The starting design is a 91-residue helical minibinder that lays helix 1 across a thioredoxin-dependent peroxiredoxin from Gammaproteobacteria, with helices 2 and 3 also touching it.

Target: MGRQSPIRIGKRVPSLAGITDSGDVLKSDTLLNQWVVIYFYPRDSTPGCTSEAVDFGKLAPRFRKLGCTIVGVSRDSVASHARFREKHALPFTLVADTDETWCTAFDVIHEKVLYGKRHLGVVRSTFLIDPQGVLRAEWRGVKVTGHAQAVLDALQDARKNAG

Starting binder: DPFSEDELMALADRMADAERIMDSLTDRQLRAHLRFLARQIRRLERALRATPRSDHHARRLINAQMRYFRRLQRRARRLLRRRARSGENRD

A model of the two together, with the target as the first chain:
Amino acid sequence: MGRQSPIRIGKRVPSLAGITDSGDVLKSDTLLNQWVVIYFYPRDSTPGCTSEAVDFGKLAPRFRKLGCTIVGVSRDSVASHARFREKHALPFTLVADTDETWCTAFDVIHEKVLYGKRHLGVVRSTFLIDPQGVLRAEWRGVKVTGHAQAVLDALQDARKNAG
Amino acid sequence: DPFSEDELMALADRMADAERIMDSLTDRQLRAHLRFLARQIRRLERALRATPRSDHHARRLINAQMRYFRRLQRRARRLLRRRARSGENRD
């Protein structure tokens, strides 16, 4: 069992707990009975991660009207998330996945190479989860441009299909 | 020598990875990182000069990238200086 990834379309995602940007605990079970977007990004305050967060933030009212909450996840600290969320007025929760529990459950950490050095890094990924906790869509290796809108479109389609 | 928006964001993601593993890079790798950053900053400076002043979105993105890369340079230089003072040369 060298690889462990419980994530597959049509299966329930695992129950998780994490510390948020406010210092509170978020248990993923509290996200049931609504749609959830969980997106993983490499690092707070970089230009790409900022653009992605702002894009989701601009669309957050539309996600909310469709019964969907957004959760951002990176391996940055609670303090870093608090500053990032405040600076950009992000209207959604950020999970400080410093122990990589969420990243590992969603299989978003993969081998990368930088200056000839191999390392494990977060691949920008997004997951759409239905009210029963079932994975309905996933995006891995995401380009930021247009991504938040594509996720919103997929949510709209998934709601229409009652899937 | 302009960047597309996606190219700029992908480059920033690679640099975020570099920032995360910076302590594990050898002195030679840190110097390569500094040279790469200097090259990208020069490209961004050229792109900024070629960007119309009315294109506020593109100019904000380019400026944000340059600020980030300059911060990374400062961190890498600080680490090399610290290693030199402590005798912790990692070549």

Along binder helix 1, D6 hydrogen-bonds to target T145, while D13, D17 and E19 form salt bridges with target R124, K112 and R43, respectively. Helix 2 meets the target loop carrying Y115, and helix 3 rests against target P47. Every structure and effect on binding described here comes from computation rather than experiment. Each mutant is built on, and compared with, the incumbent, the best design so far.

## E45R

What does reversing a charge on binder helix 2 with E45R do? Predicted binding is essentially unchanged. Neither side chain keeps in contact with the target, and the starting design stays.

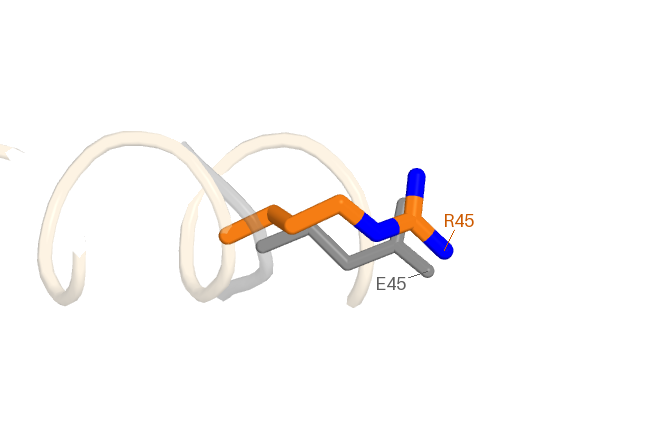
E45R, with no target residue near enough to draw; close-ups show old side chains in gray, new ones in orange and target residues in blue. Here and below, any dashes link polar atoms that lie close in one sampled model; the discussion ignores those that don't recur across predictions.

## D6Q/H33Q

How do glutamines on helices 1 and 2, D6Q/H33Q, fare? The modelled interface deteriorates sharply. They still touch target K143 and Y115, but the hydrogen bonds from D6 to target T145 and from H33 to target Y115 disappear. Either loss could be responsible.

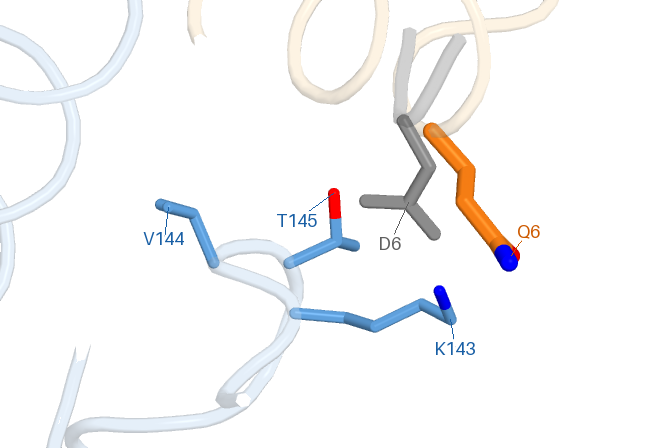
D6Q beside target K143, V144 and T145.

## L25F

What if L25F puts a ring in the loop after binder helix 1? Predicted binding is stronger. Leucine touched target K117, whereas phenylalanine reaches Y115 as well, suggesting that its broad face covers this target loop better. This mutant becomes the incumbent.

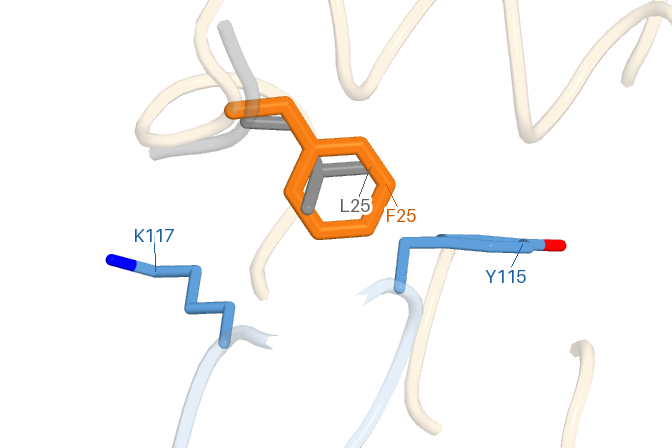
L25F with target Y115 and K117.

## L61F

Does the same swap matter on helix 3, as L61F? The modelled interface is about as good as before. Leucine had no lasting target contact, and phenylalanine reaches target P47, but binder M9 loses touch with target S51, perhaps offsetting the gain. The swap is dropped.

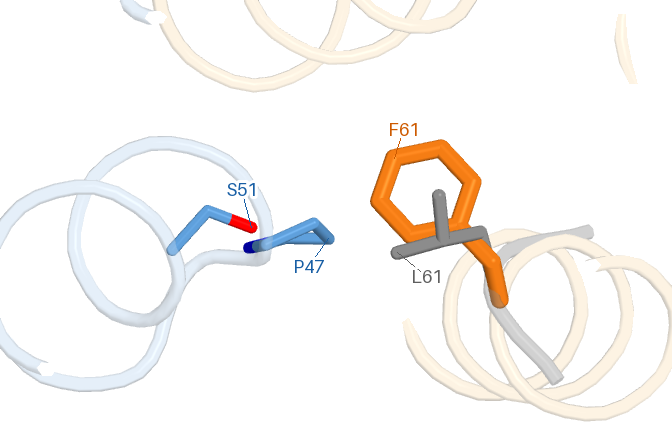
L61F near target P47 and S51.

## M9H/H33V

What comes of M9H/H33V, on helices 1 and 2? The pair is predicted to destabilize the complex. Binder H9 hydrogen-bonds to target S51, which methionine only rested against. V33, however, cannot keep histidine's hydrogen bond to target Y115, and binder F25 and Q29 stop packing against that tyrosine. This loosening may be the cause, though neither swap is isolated.

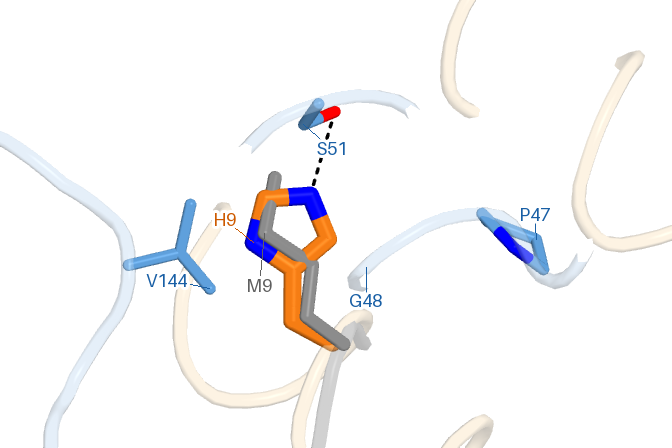
M9H among target P47, G48, S51 and V144.

## A18L/R20S

How does helix 1 take A18L/R20S? Predicted binding is much weaker. Alanine only grazed target L114, while leucine lies against both L114 and Y115. Serine removes a positive charge near target R43 and R75, but gives up arginine's packing against the latter. Much of this looks favorable, so the contacts do not readily explain so large a loss.

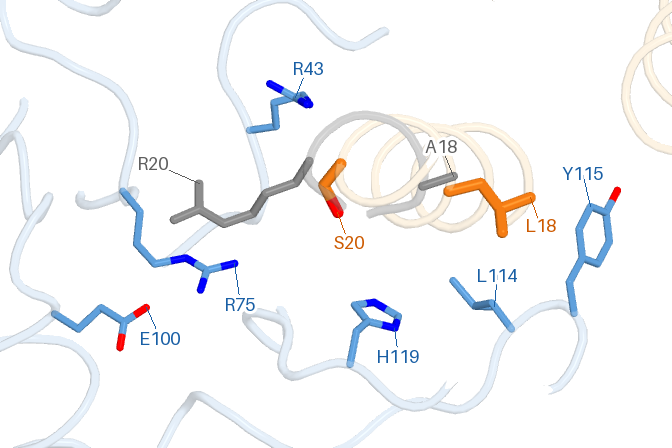
A18L/R20S with target residues including R43, R75, L114, Y115 and H119.

## M9Y

What happens with tyrosine on helix 1, in M9Y? Predicted binding holds level. The ring keeps methionine's contacts with target G48, S51 and V144, reaches P47 and hydrogen-bonds to S51. The site seems to have room, but the additions bring no clear benefit, and methionine stays.

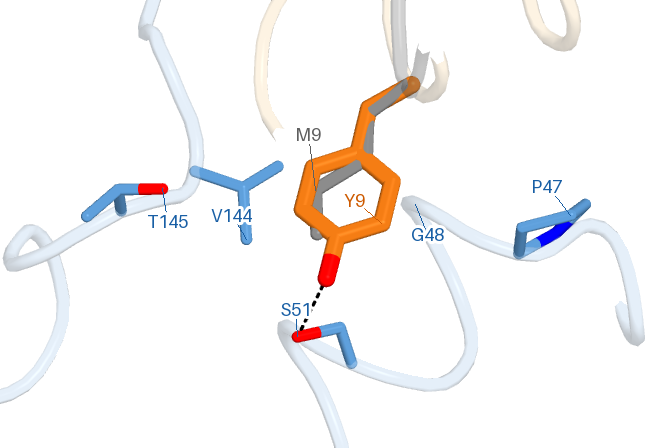
M9Y among target P47, G48, S51, V144 and T145.

## A12N/E19W

What is the effect of larger side chains on helix 1, with A12N/E19W? The modelled interface deteriorates. Asparagine adds target G48 to alanine's contact with P47, and tryptophan lies against target R43 as glutamate did, but without a complementary charge. Binder D6 also loses its hydrogen bond to the target T145 backbone. Either swap could be to blame.

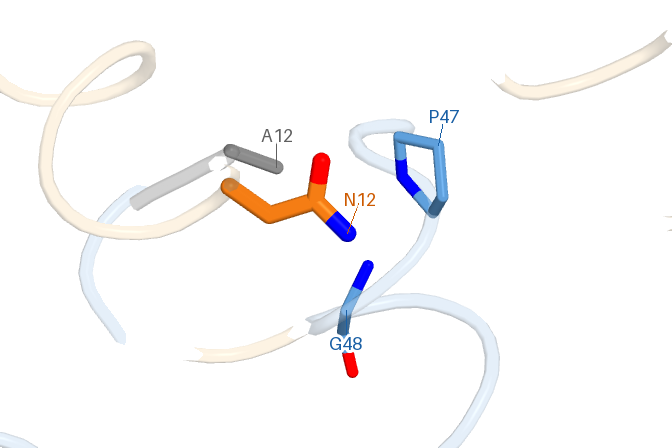
A12N beside target P47 and G48.

## E19Y

And a single aromatic swap there, E19Y? It is predicted to destabilize the complex. Tyrosine keeps the contact with target R43 and hydrogen-bonds to it, yet it is neutral, like tryptophan. Both results fit a preference for negative charge beside this arginine.

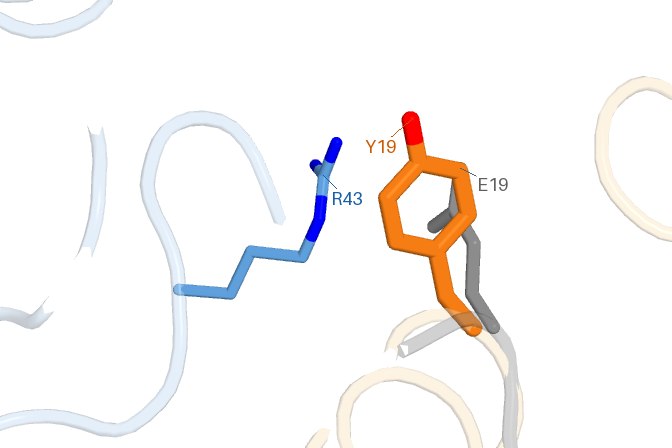
E19Y next to target R43.

## E5S/F36Y

Do hydroxyl groups on helices 1 and 2, from E5S/F36Y, make a difference? Predicted binding hardly moves. Binder position 5 still only brushes target T145, and either ring at position 36 leans on target Y115. Neither swap is kept.

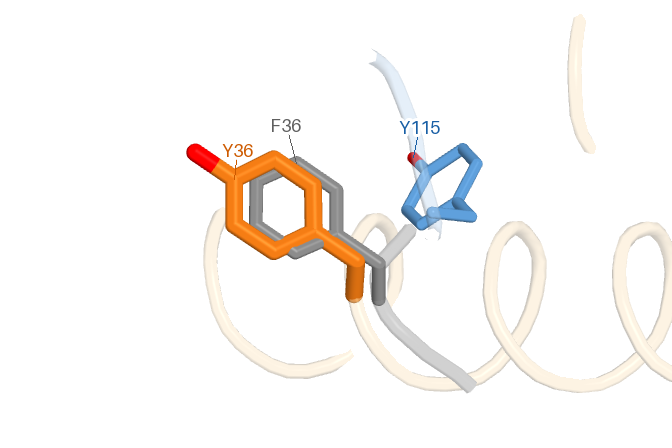
F36Y next to target Y115.

## H33I

How does a hydrophobic side chain on helix 2, H33I, compare? Predicted binding is weaker. Isoleucine touches target Y115 without histidine's hydrogen bond, and binder F25 and Q29 again lose their packing there. Glutamine and valine also lacked this bond, which suggests that it helps hold the tyrosine in place.

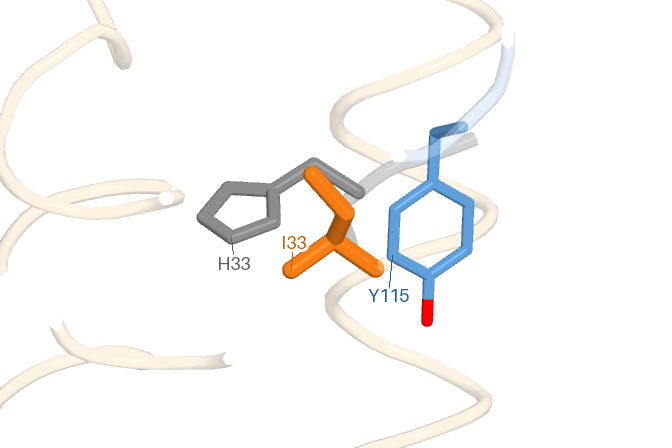
H33I beside target Y115.

## I41L

What about moving a side-chain branch on helix 2 with I41L? The modelled interface neither gains nor loses appreciably. Neither isomer engages the target steadily, and the incumbent still carries only L25F.

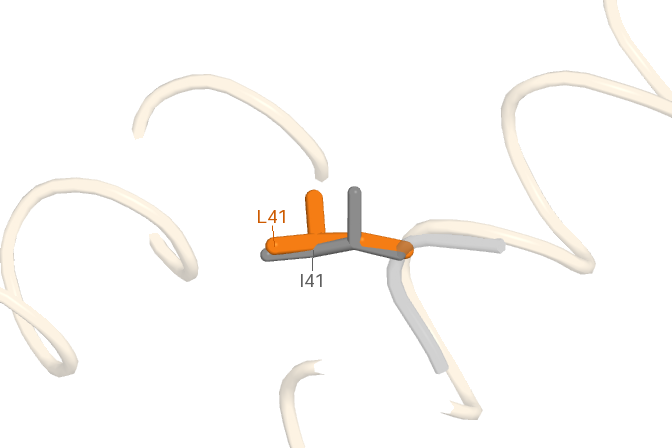
I41L, with no target residue close enough to show.

## A12S/Q65I

What follows from A12S/Q65I, on helices 1 and 3? The pair is predicted to stabilize the complex. Both positions stay against target P47, and serine adds a hydrogen bond to the target G48 backbone. Isoleucine may also suit proline's nonpolar ring better than glutamine did, so the credit cannot be divided. Both swaps join L25F in the incumbent.

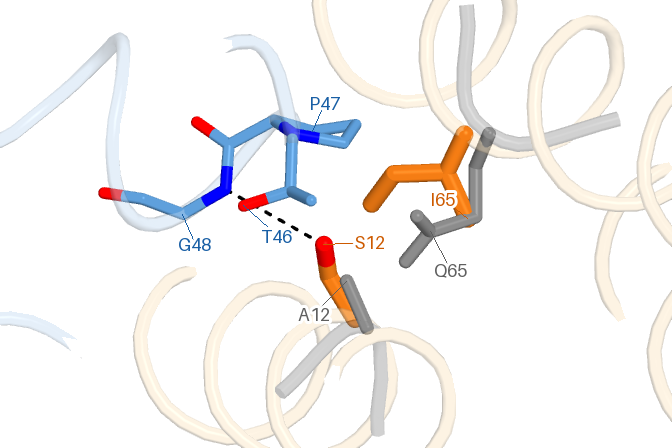
A12S/Q65I with target T46, P47 and G48.

## D17Y

What does trading an acid for a ring on helix 1, D17Y, bring? Predicted binding is far weaker. Tyrosine touches target P42, K112, G121 and V122 and hydrogen-bonds to the V122 backbone, but aspartate's salt bridge to K112 is gone. That charge pair appears to be worth more than the wider contact.

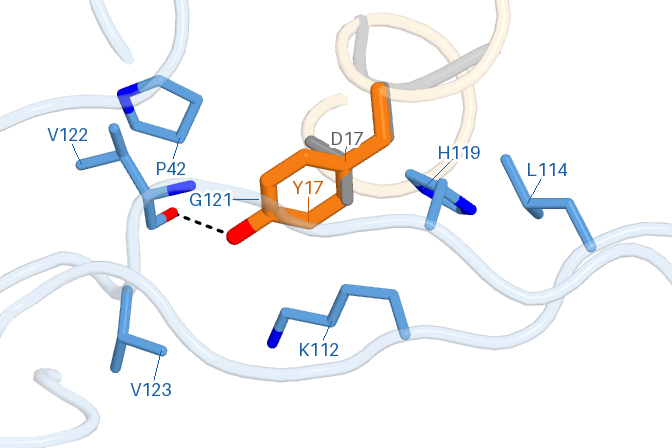
D17Y among target residues including P42, K112, G121 and V122.

## M9F

How does a ring without a hydroxyl, M9F, do on helix 1? The complex is predicted to be about equally stable. Phenylalanine covers target G48, S51 and V144 just as methionine does, again suggesting a tolerant site. The incumbent keeps M9.

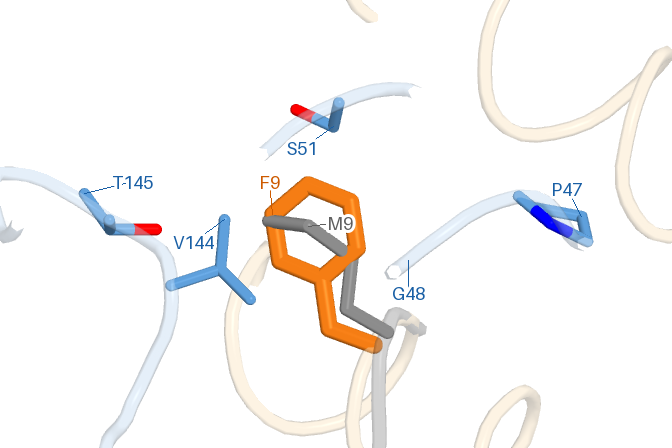
M9F among target P47, G48, S51, V144 and T145.

## D1G

Does removing the binder's first side chain with D1G change anything? Predicted binding stays much the same. This terminal residue has no stable hold on the target in either form, and the swap is set aside.

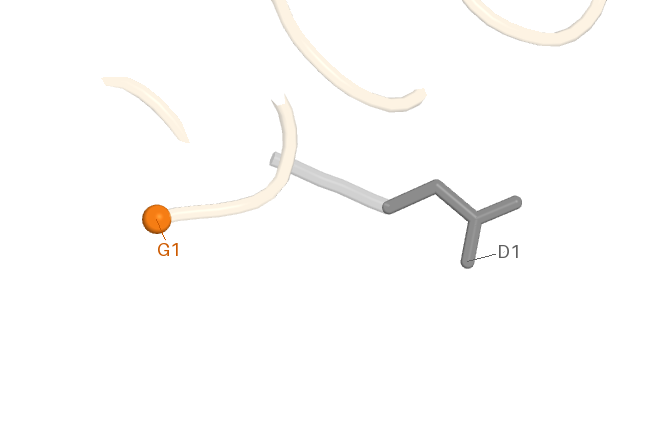
D1G, with the old binder overlaid on the new pose and no target residue near enough to draw.

## E45R revisited

How does E45R behave alongside A12S/L25F/Q65I? Once more, predicted binding barely shifts. This helix 2 position still makes no persistent target contact, and although binder A32 loses touch with target Y115, there is no evident cost. The incumbent stands.

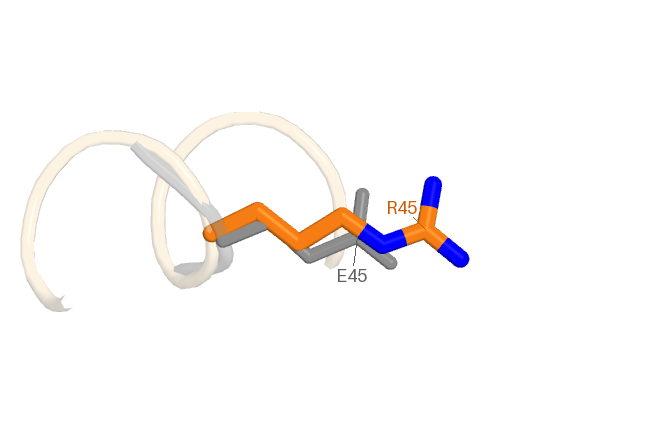
E45R, with no target residue in drawing range.

## The resulting design

The best design overall is A12S/L25F/Q65I, with a confidently modelled interface and much stronger predicted binding than the start.

Final binder: DPFSEDELMALSDRMADAERIMDSFTDRQLRAHLRFLARQIRRLERALRATPRSDHHARRLINAIMRYFRRLQRRARRLLRRRARSGENRD

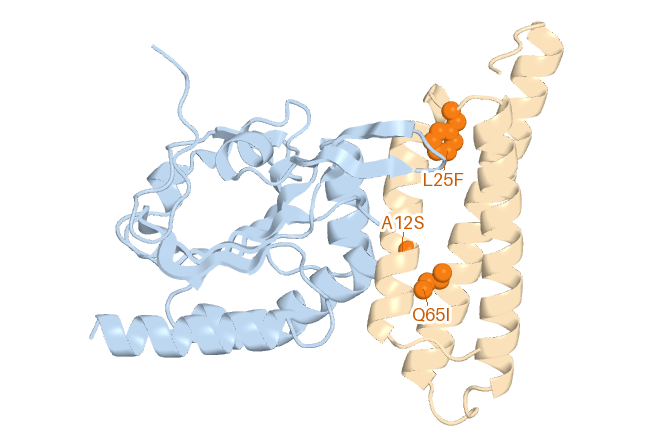
The whole final complex, with the target in pale blue, the binder in pale orange and the A12S/L25F/Q65I side chains as orange spheres.

## What does this target want from a binder?

The predictions favor an acidic helix 1, with D17 paired to target K112 and E19 beside target R43. Binder D6 hydrogen-bonds to target T145 and D13 pairs with target R124, though D6 was changed only in a double mutant and D13 never.

Around target Y115, they favor an aromatic side chain at binder position 25 and a hydrogen-bonding histidine at 33. Around target P47 and G48, they favor a small hydroxyl-bearing residue at binder position 12 together with a hydrophobic one at 65. Binder position 9 accepts methionine, phenylalanine or tyrosine.

The predictions argue against trading the acids at binder positions 17 and 19 for rings, giving up the H33 hydrogen bond, or introducing A18L/R20S. Swaps away from the interface make little predicted difference, and extra contact is no guarantee of a gain, particularly when it costs a complementary charge.